A tryptophan on one of the target's helices is the most distinctive residue of this site, which also takes in a β-strand edge and several arginines. The target is a zinc-dependent alcohol dehydrogenase from Actinomycetes, possibly just one domain of it, and the binder was a 63-residue minibinder. All structures and outcomes here came from prediction, and none was measured at the bench.

Target sequence: MNTPTMRAGLLTAPRVLDPHARLDVPEPGPGELLVRVLASGICGSDLAAWRGTHPYKVAPVVLGHEFCGEVTRVGSELDADDGEFTAGDLVCSAAFSPCDTCAECRRGSPHLCTDRRNLSHEGWQGSFAQYVLLRRNMTHRLPPGTDPVAGALVEPLSIGLHAVRLAGAGAGRTVAVLGSGTIGLSCLLARSE

Starting binder: MSEAKTFYAEIKTDEYTITITVIKYPDGSYSVEAVWRKNDPSDPPDPEAAKIMFEIIERILKR

Backbone model:
């Protein structure tokens, strides 16, 4: 029996990471994508998990949710003629998949989803591995030729630019820091321009 | 200090590049963004970069 395996960085205990763990390559379900990771990032929630202080990213776990990758396979519902995603596409993703069925999702507020599924939670391993499994509703196609590092930063940078715009900062000299984490980094980058 | 301080590190090897940005804010909080990629995209990912990134970030934060 030949189940394909991949290398992954498995956090086995706080501050103990095995970079040589072998896990099964996940099989995409009908609305899912298998993505080969090209670039992956770390933010504050991954650091909290590394330190053992994160509420749900708990060892043993593969971390990582800010990444860019190449689609290798798509599930049967995505493989049809719709053309939304095909093998070879460059993609990035949100950190979670909204459920699409709760009240918040149905009113168009999936960021407030009460039943979201998260990378690095309940067996869904993150992007510090050769492959990561994504769901359709969290995946964004990137232009061909996008630098993978830039692709990995799309989500955190877009959130920060939105927060700066909402705060009314534009040509101002100093931008208010909205918090720690990726949002703060994005706000600082917008100020320097 | 009235403004955030930014710490930047870049590690380039024959196989991969790691970029780390840490921002420390006047209130003692911080933000971290680190990204890893293979230099040759046809090479398989190497999760060793994840371990290296965490270790360097810890040293920058001096915790």
């Amino acid at each position: 029996m030949n189940t394909p395996t991949m290398r992954a960085g498995l956090l086995t205990a706080p501050r103990v990471l095995d970079p040589h763990a072998r896990l099964d390559v996940p099989e995409p379900g009908p609305g899912e994508l298998l993505v080969r990771v090209l670039a992956s990032g770390i933010c504050g929630s991954d650091l909290a998990a590394w330190r053992g202080t994160h509420p749900y990213k708990v060892a043993p776990v593969v971390l990582g949710h800010e990444f860019c990758g190449e689609v290798t396979r798509v599930g049967s519902e995505l493989d049809a003629d719709d053309g939304e995603f095909t093998a070879g596409d460059l993609v990035c993703s949100a950190a979670f998949s909204p459920c699409d069925t709760c009240a918040e999702c149905r009113r168009g507020s999936p960021h407030l989803c009460t039943d979201r599924r998260n990378l690095s939670h309940e067996g869904w391993q993150g992007s510090f591995a050769q492959y990561v499994l994504l769901r359709r509703n969290m995946t964004h196609r990137l232009p061909p030729g996008t630098d993978p590092v830039a692709g990995a930063l799309v989500e955190p940078l877009s959130i920060g630019l939105h927060a700066v715009r909402l705060a009314g900062a534009g040509a101002g000299r100093t931008v208010a820091v909205l918090g720690s984490g990726t949002i703060g980094l994005s706000c600082l980058l917008a100020r320097s321009e | 200090m009235s403004e955030a301080k930014t710490f930047y590190a870049e590690i380039k090897t024959d196989e991969y590049t790691i970029t780390i940005t840490v921002i420390k804010y006047p209130d003692g909080s911080y933000s971290v963004e680190a990204v890893w990629r293979k230099n040759d995209p046809s090479d398989p990912p190497d999760p060793e970069a994840a371990k290296i990134m965490f270790e360097i970030i810890e040293r920058i934060l001096k915790r």

In the starting model, the binder's third strand paired with the target's strand at Ser40 and Ile42. The following loop passed target Val37 and Arg7, and the binder's helix lay against target Leu47, Trp50 and Phe128. Every mutation was made in the binder, and each mutant was built on and compared with the best design so far.

## Mutant 1: p.Tyr30Trp

Binder Tyr30, on the third strand, rested on target Leu47 and hydrogen-bonded to Arg51. The calculation was indifferent to the exchange. Tryptophan kept the Leu47 contact but lost the hydrogen bond, and the pose shifted, suggesting that this bond was dispensable. The mutation was not kept.

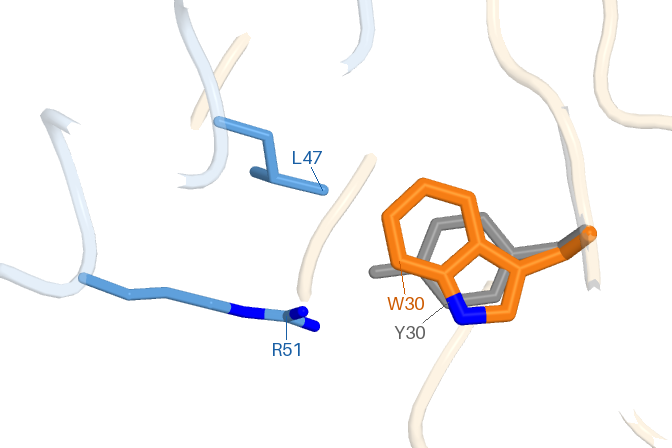
p.Tyr30Trp near target Leu47 and Arg51, with the old binder laid onto the new pose; close-ups show the old side chain gray, the new one orange and target residues blue. The close-ups each come from a single predicted structure, whose polar contacts are dashed; the text goes by what most predictions agree on, which may be fewer bonds.

## Mutant 2: p.Asp46Thr

The binder's loop residue Asp46 formed a salt bridge with target Arg7. The modelled interface was about as good after the mutation as before. Threonine only grazed Arg7, while binder Ile57 reached target Ile42 and binder Pro47 left Gly9. The salt bridge apparently contributed little, though aspartate stayed.

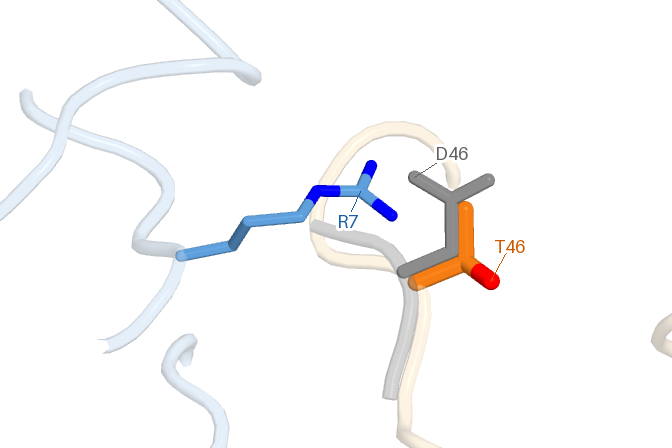
p.Asp46Thr beside target Arg7.

## Mutant 3: p.Val35Tyr/p.Glu58Asp

Binder Val35 lay against target Val149 and Leu153, while the helix residue Glu58 bridged to target Arg15 and Arg51 and touched Trp50. Together the mutations were expected neither to help nor to hurt, and neither was retained. Tyrosine kept valine's partners and added Gly41, and aspartate preserved both salt bridges, although binder Tyr30 lost its hydrogen bond. Each replacement probably supplied the chemistry that mattered: a nonpolar surface in one case, a negative charge in the other.

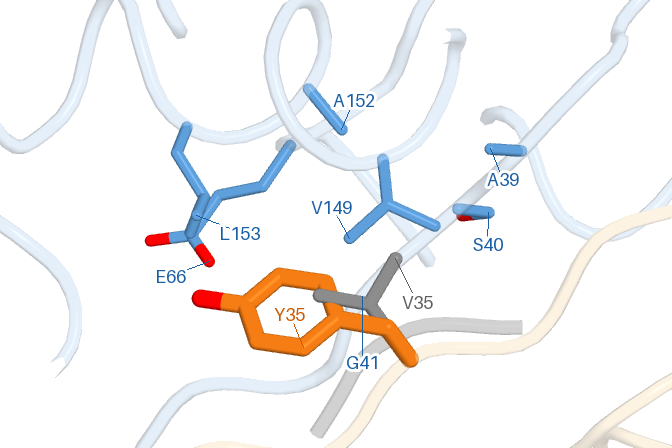
p.Val35Tyr among target Gly41, Val149 and Leu153.

## Mutant 4: p.Phe54Tyr

Phe54, on the binder's helix, sat in a largely hydrophobic pocket formed by target Leu17, Ile42, Asp46, Leu47, Trp50 and Leu63. The calculation disfavored tyrosine, and it was dropped. The binder could no longer be placed with confidence. The added hydroxyl may have lacked room or a hydrogen-bonding partner.

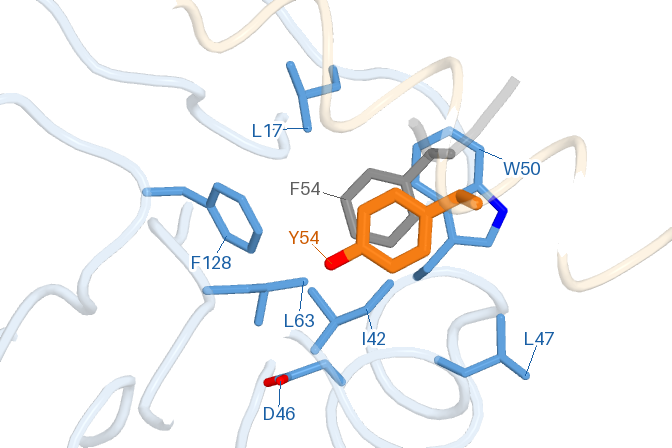
p.Phe54Tyr with target Leu17, Ile42, Leu47, Trp50 and Leu63.

## Mutant 5: p.Phe54Lys

Lysine replaced the same binder phenylalanine, which lay between target Ile42, Leu47 and Trp50. The modelled interface deteriorated, so Phe54 remained. No reliable pose emerged. Burying a charge is costly, even with target Asp46 nearby, and both substitutions were consistent with a pocket that prefers a wholly nonpolar side chain.

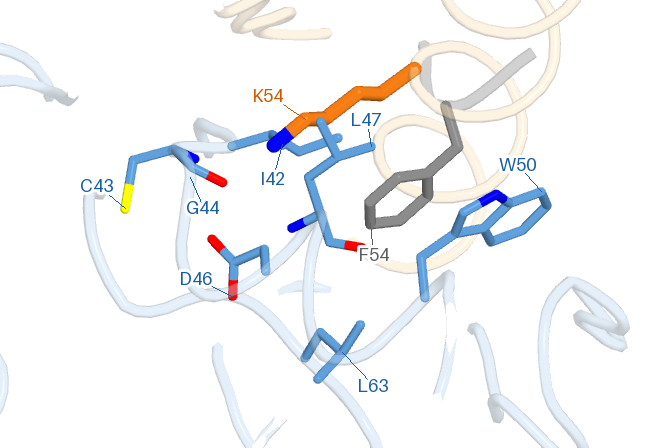
p.Phe54Lys laid onto the earlier design's pose, near target Ile42, Asp46, Leu47 and Trp50.

## Mutant 6: p.Ser31Asp/p.Met53Gly

Binder Ser31, on the third strand, had no consistent partner, whereas Met53 on the helix leaned on target Ile42 and Phe128. The pair was favored by the calculation and became the best design so far. Asp31 touched target Gly181, Gly53 merely brushed Ile42, and binder Ala34 gained contact with Ile42. Removing methionine may have let the strand settle closer, or aspartate may have suited the glycine-rich stretch around Gly181. Neither mutation was tested alone, so the credit could not be assigned.

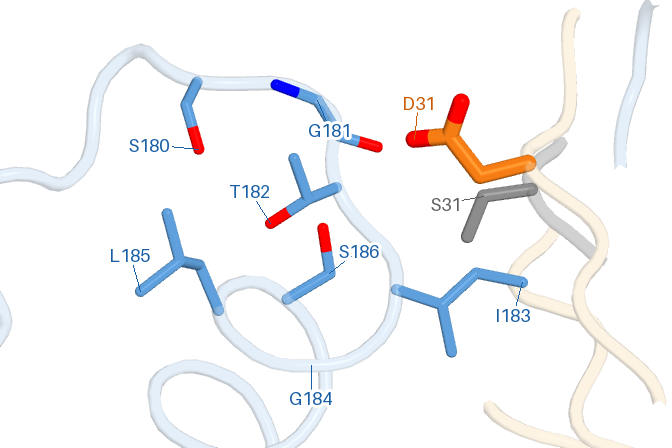
p.Ser31Asp beside the target stretch from Ser180 to Ser186.

## Mutant 7: p.Ala34Leu/p.Pro44Ser

Binder Ala34 both touched target Ile42 and shared a backbone hydrogen bond with it, and the loop residue Pro44 met target Gln130. This combination was expected to hurt and was discarded. Both new residues kept those contacts, but the pose moved, and binder Pro45 traded target Gln130 for Leu38. Leucine may have crowded the paired strands, or serine may have loosened the loop.

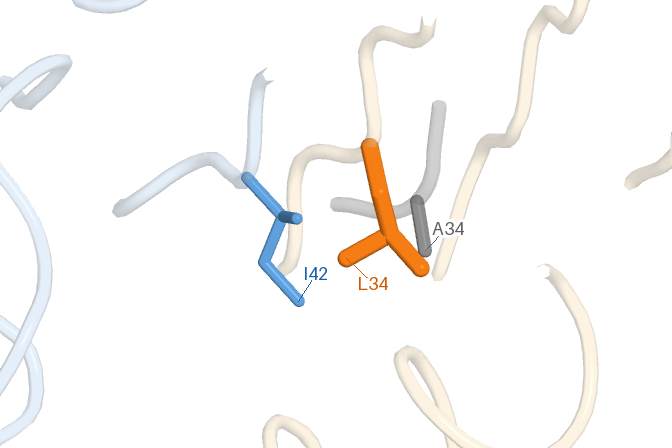
p.Ala34Leu against target Ile42.

## Mutant 8: p.Tyr25Asn/p.Ala50Lys

Tyr25, on the binder's second strand, made no lasting target contact, while Ala50 on its helix faced target Phe128. The modelled interface deteriorated sharply, and both mutations were set aside. The binding mode became uncertain. A long, charged lysine would plausibly fit poorly where a methyl group had met an aromatic ring, but losing Tyr25 could also have weakened the binder's fold.

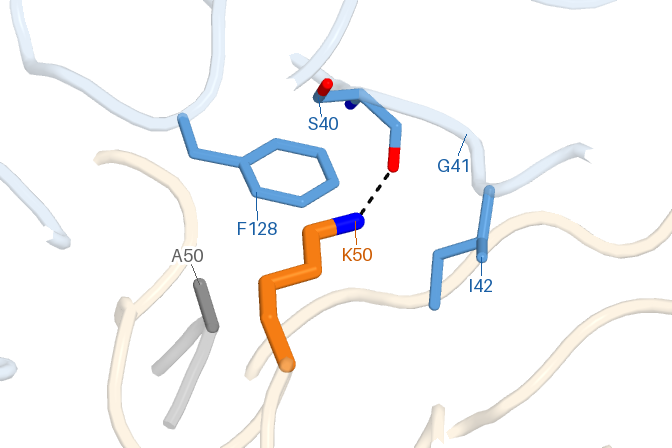
p.Ala50Lys near target Ser40, Gly41, Ile42 and Phe128.

## Mutant 9: p.Ile23Pro

Binder Ile23, also on the second strand, had no regular contact with the target. Proline was disfavored by the calculation and was not adopted. It made no steady contact either, so the contacts did not explain the result. Proline lacks a backbone amide hydrogen and may have distorted the sheet supporting the binding strand.

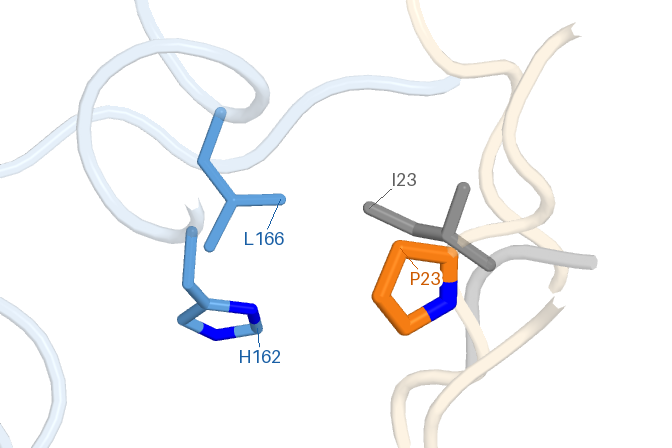
p.Ile23Pro with target His162 and Leu166, the old binder laid onto the new pose.

## Mutant 10: p.Phe54Tyr

This substitution returned in the design carrying Asp31 and Gly53, where binder Phe54 touched target Leu17, Ile42, Asp46, Leu47, Trp50 and Phe128. It was expected to hurt badly, and phenylalanine stayed. Again the model found no dependable placement. Removing the neighboring methionine had apparently made the pocket no more welcoming to a hydroxyl.

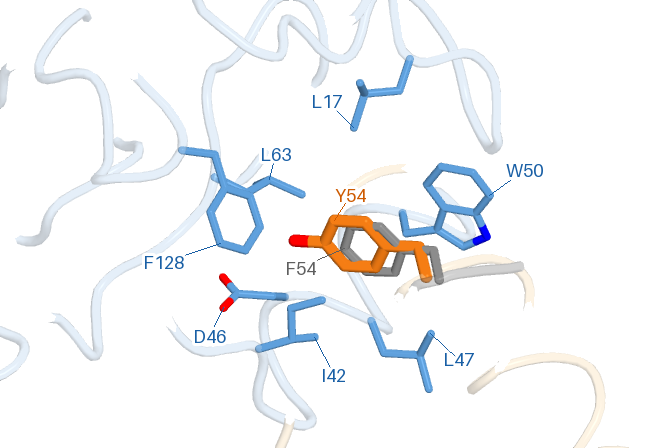
p.Phe54Tyr among target Leu17, Ile42, Leu47, Trp50 and Phe128.

## Mutant 11: p.Ala34Trp

Binder Ala34 lay against target Ile42, hydrogen-bonded to it through the backbone. The calculation strongly disfavored tryptophan, which was rejected. The complex had no trustworthy pose. Taken with the earlier leucine-containing mutant, this suggested that the paired strands left room only for a small side chain here.

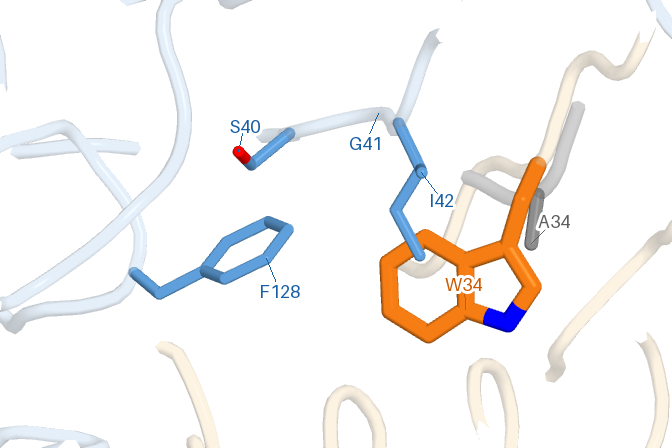
p.Ala34Trp near target Ser40, Gly41, Ile42 and Phe128.

## Mutant 12: p.Glu3Ala

Glu3, in a loop near the binder's N-terminus, had no steady partner on the target. The modelled interface was essentially unchanged in quality, and the mutation was not carried forward. Alanine likewise stayed clear of the target, and binder Pro44 lost its contact with target Gln130. Neither that contact nor the glutamate's charge seemed important.

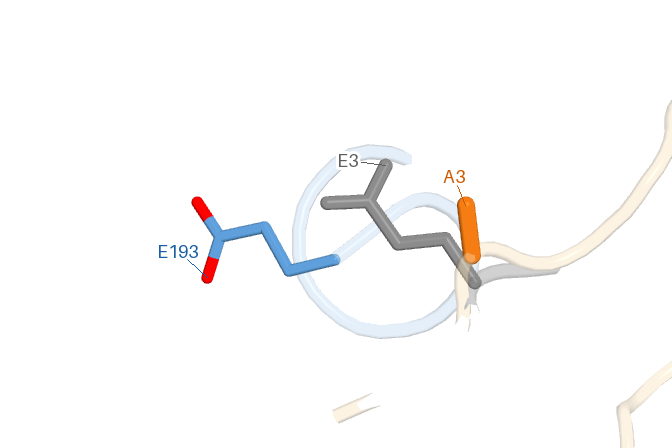
p.Glu3Ala with target Glu193.

## Mutant 13: p.Val32Ile/p.Ile57Ala

Binder Val32, on the third strand, lightly touched target Ile42, Cys43, Gly44 and Leu47, and Ile57 on the helix nestled against Ile42 and Leu47. The two mutations were expected to hurt and went no further. The binder's position could not be predicted reliably. Alanine may have left a hydrophobic gap, or the larger residue at 32 may have crowded the target's backbone; the pairing left this open.

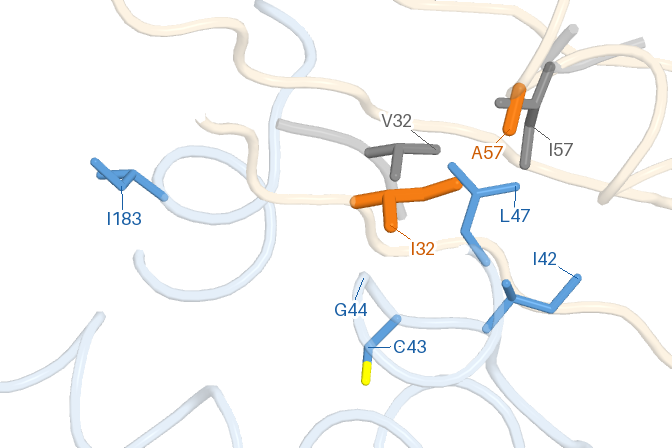
p.Val32Ile/p.Ile57Ala around target Ile42, Cys43, Gly44 and Leu47.

## Mutant 14: p.Trp36Phe

Binder Trp36, on the third strand, made a backbone hydrogen bond with target Ser40 and lay against Ser40 and Phe128. The modelled interface improved greatly, making this the best design so far. Phenylalanine kept all of these interactions and added target Ile42, while binder Pro45 moved from Gln130 to Leu38 and Ala39. The smaller ring probably fitted better between Ile42 and Phe128, allowing the following loop to approach the target's strand.

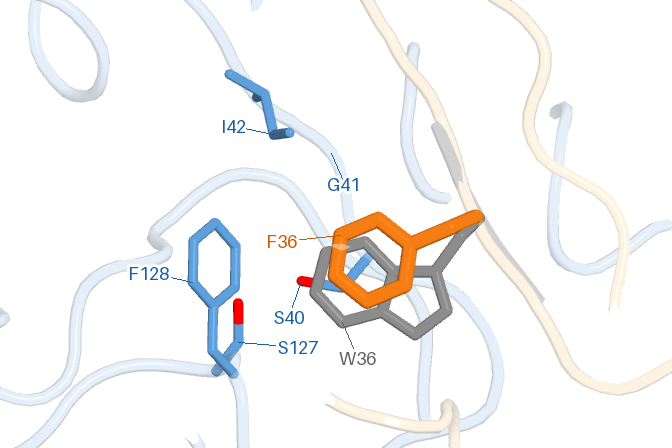
p.Trp36Phe with target Ser40, Ile42 and Phe128.

## Mutant 15: p.Val35Glu

Binder Val35 covered the target's Val149 and Leu153. Glutamate was heavily disfavored by the calculation and was abandoned. It still touched both residues, while elsewhere binder Glu58 lost target Trp50 and binder Lys51 gained Pro19. Since tyrosine had been tolerated here in a double mutant, the likely problem was a charge pressed against a nonpolar patch, rather than size.

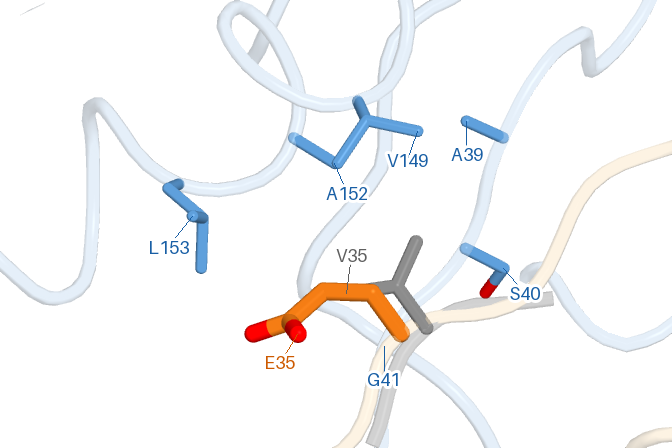
p.Val35Glu facing target Val149, Ala152 and Leu153.

## Mutant 16: p.Glu55Lys

Glu55, on the binder's helix, rested against target Trp50. Reversing its charge made no appreciable difference to the calculation, and glutamate was retained. Lysine touched Trp50 too, so the contact probably relied on the methylene groups the two side chains share.

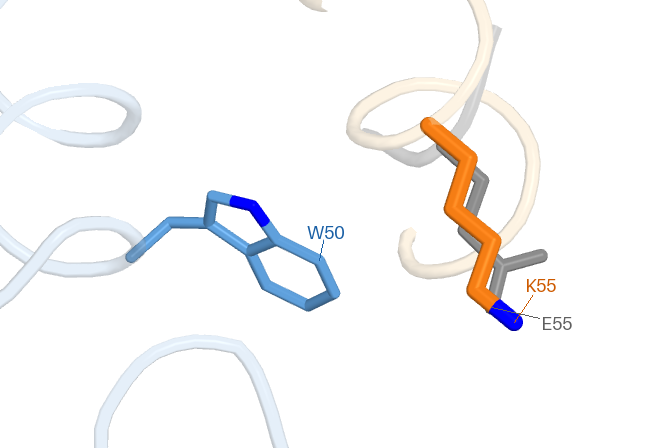
p.Glu55Lys beside target Trp50.

## Mutant 17: p.Pro45Val

The binder's loop residue Pro45 lay along target Val37, Leu38 and Ala39. Valine was expected to help, and this mutant became the best design so far. It kept those contacts and added a backbone hydrogen bond with Val37. The pose shifted, bringing binder Pro44 to target Arg36 and binder Lys51 to Pro19 in place of Glu48. Unlike proline, valine has an amide hydrogen to donate, which plausibly let the loop bond to the target's strand without giving up nonpolar contact.

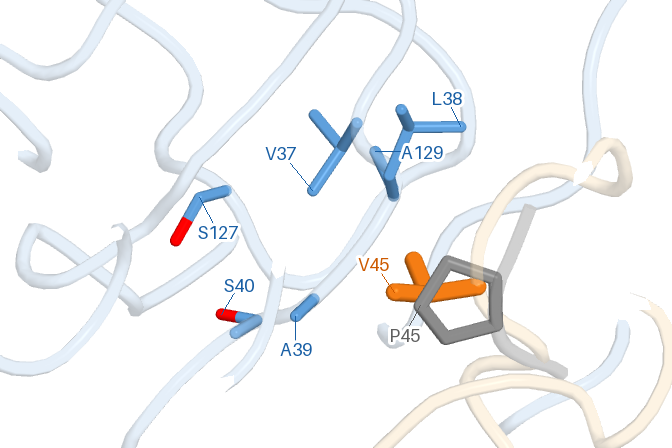
p.Pro45Val along target Val37, Leu38 and Ala39.

## Mutant 18: p.Arg37Tyr

Binder Arg37, on the third strand, touched target Ala39 and Val149. The modelled interface neither improved nor deteriorated noticeably, so arginine stayed. Tyrosine met the same residues, although binder Val35 lost its contact with Val149. The position seemed to contribute through its carbon surface rather than its charge.

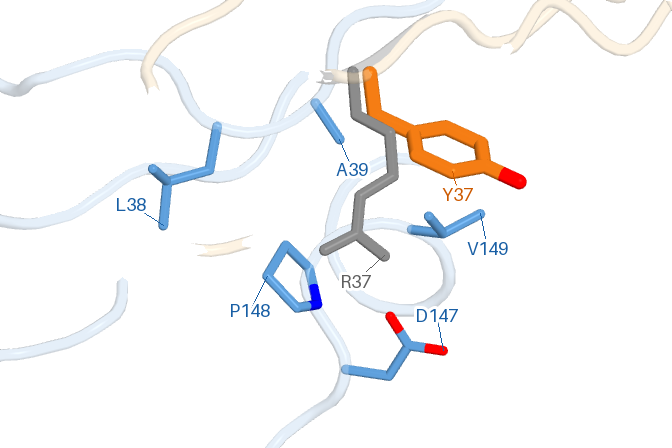
p.Arg37Tyr near target Ala39 and Val149.

## The resulting design

The best design overall was mutant 17, carrying p.Ser31Asp/p.Trp36Phe/p.Pro45Val/p.Met53Gly. The calculation favored it by a wide margin over the starting binder, and its predicted interface was confident.

Final binder: MSEAKTFYAEIKTDEYTITITVIKYPDGSYDVEAVFRKNDPSDPVDPEAAKIGFEIIERILKR

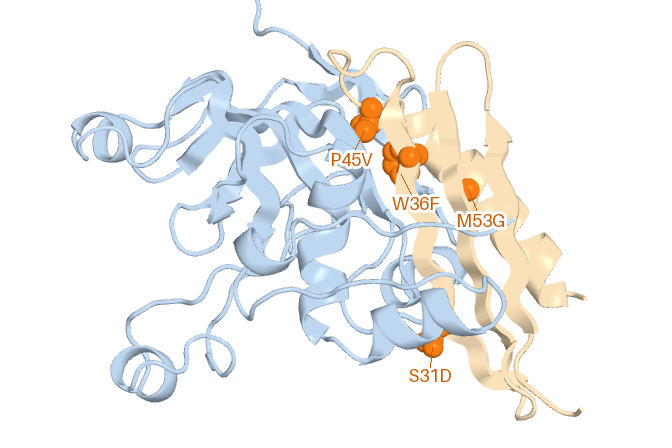
The whole final complex, with the target pale blue, the binder pale orange and side chains that differ from the start as orange spheres.

## What this target wants

The predictions favored a binder that paired its backbone with the target's strand: binder position 34 with Ile42, 36 with Ser40, and 45 with Val37. Along this edge they preferred a small residue at 34, phenylalanine over tryptophan at 36, and valine over proline at 45. Position 35 was best left uncharged, with a nonpolar surface for target Val149 and Leu153.

On the binder's helix, they favored Phe54 in the pocket lined by target Leu17, Ile42, Leu47, Trp50 and Leu63. A small Ala50 against target Phe128 and a hydrophobic Ile57 against Leu47 also looked worth keeping, though that evidence came from double mutants, as did the case for Asp31 and Gly53. An acidic residue at 58 paired with target Arg15 and Arg51, but its charge was never removed to test it. Binder positions 3, 30, 37, 46 and 55 tolerated the replacements tried.

The changes to avoid, by these predictions, were a hydroxyl or positive charge at binder position 54, bulk at 34, a negative charge at 35, and proline at 23 within the supporting sheet.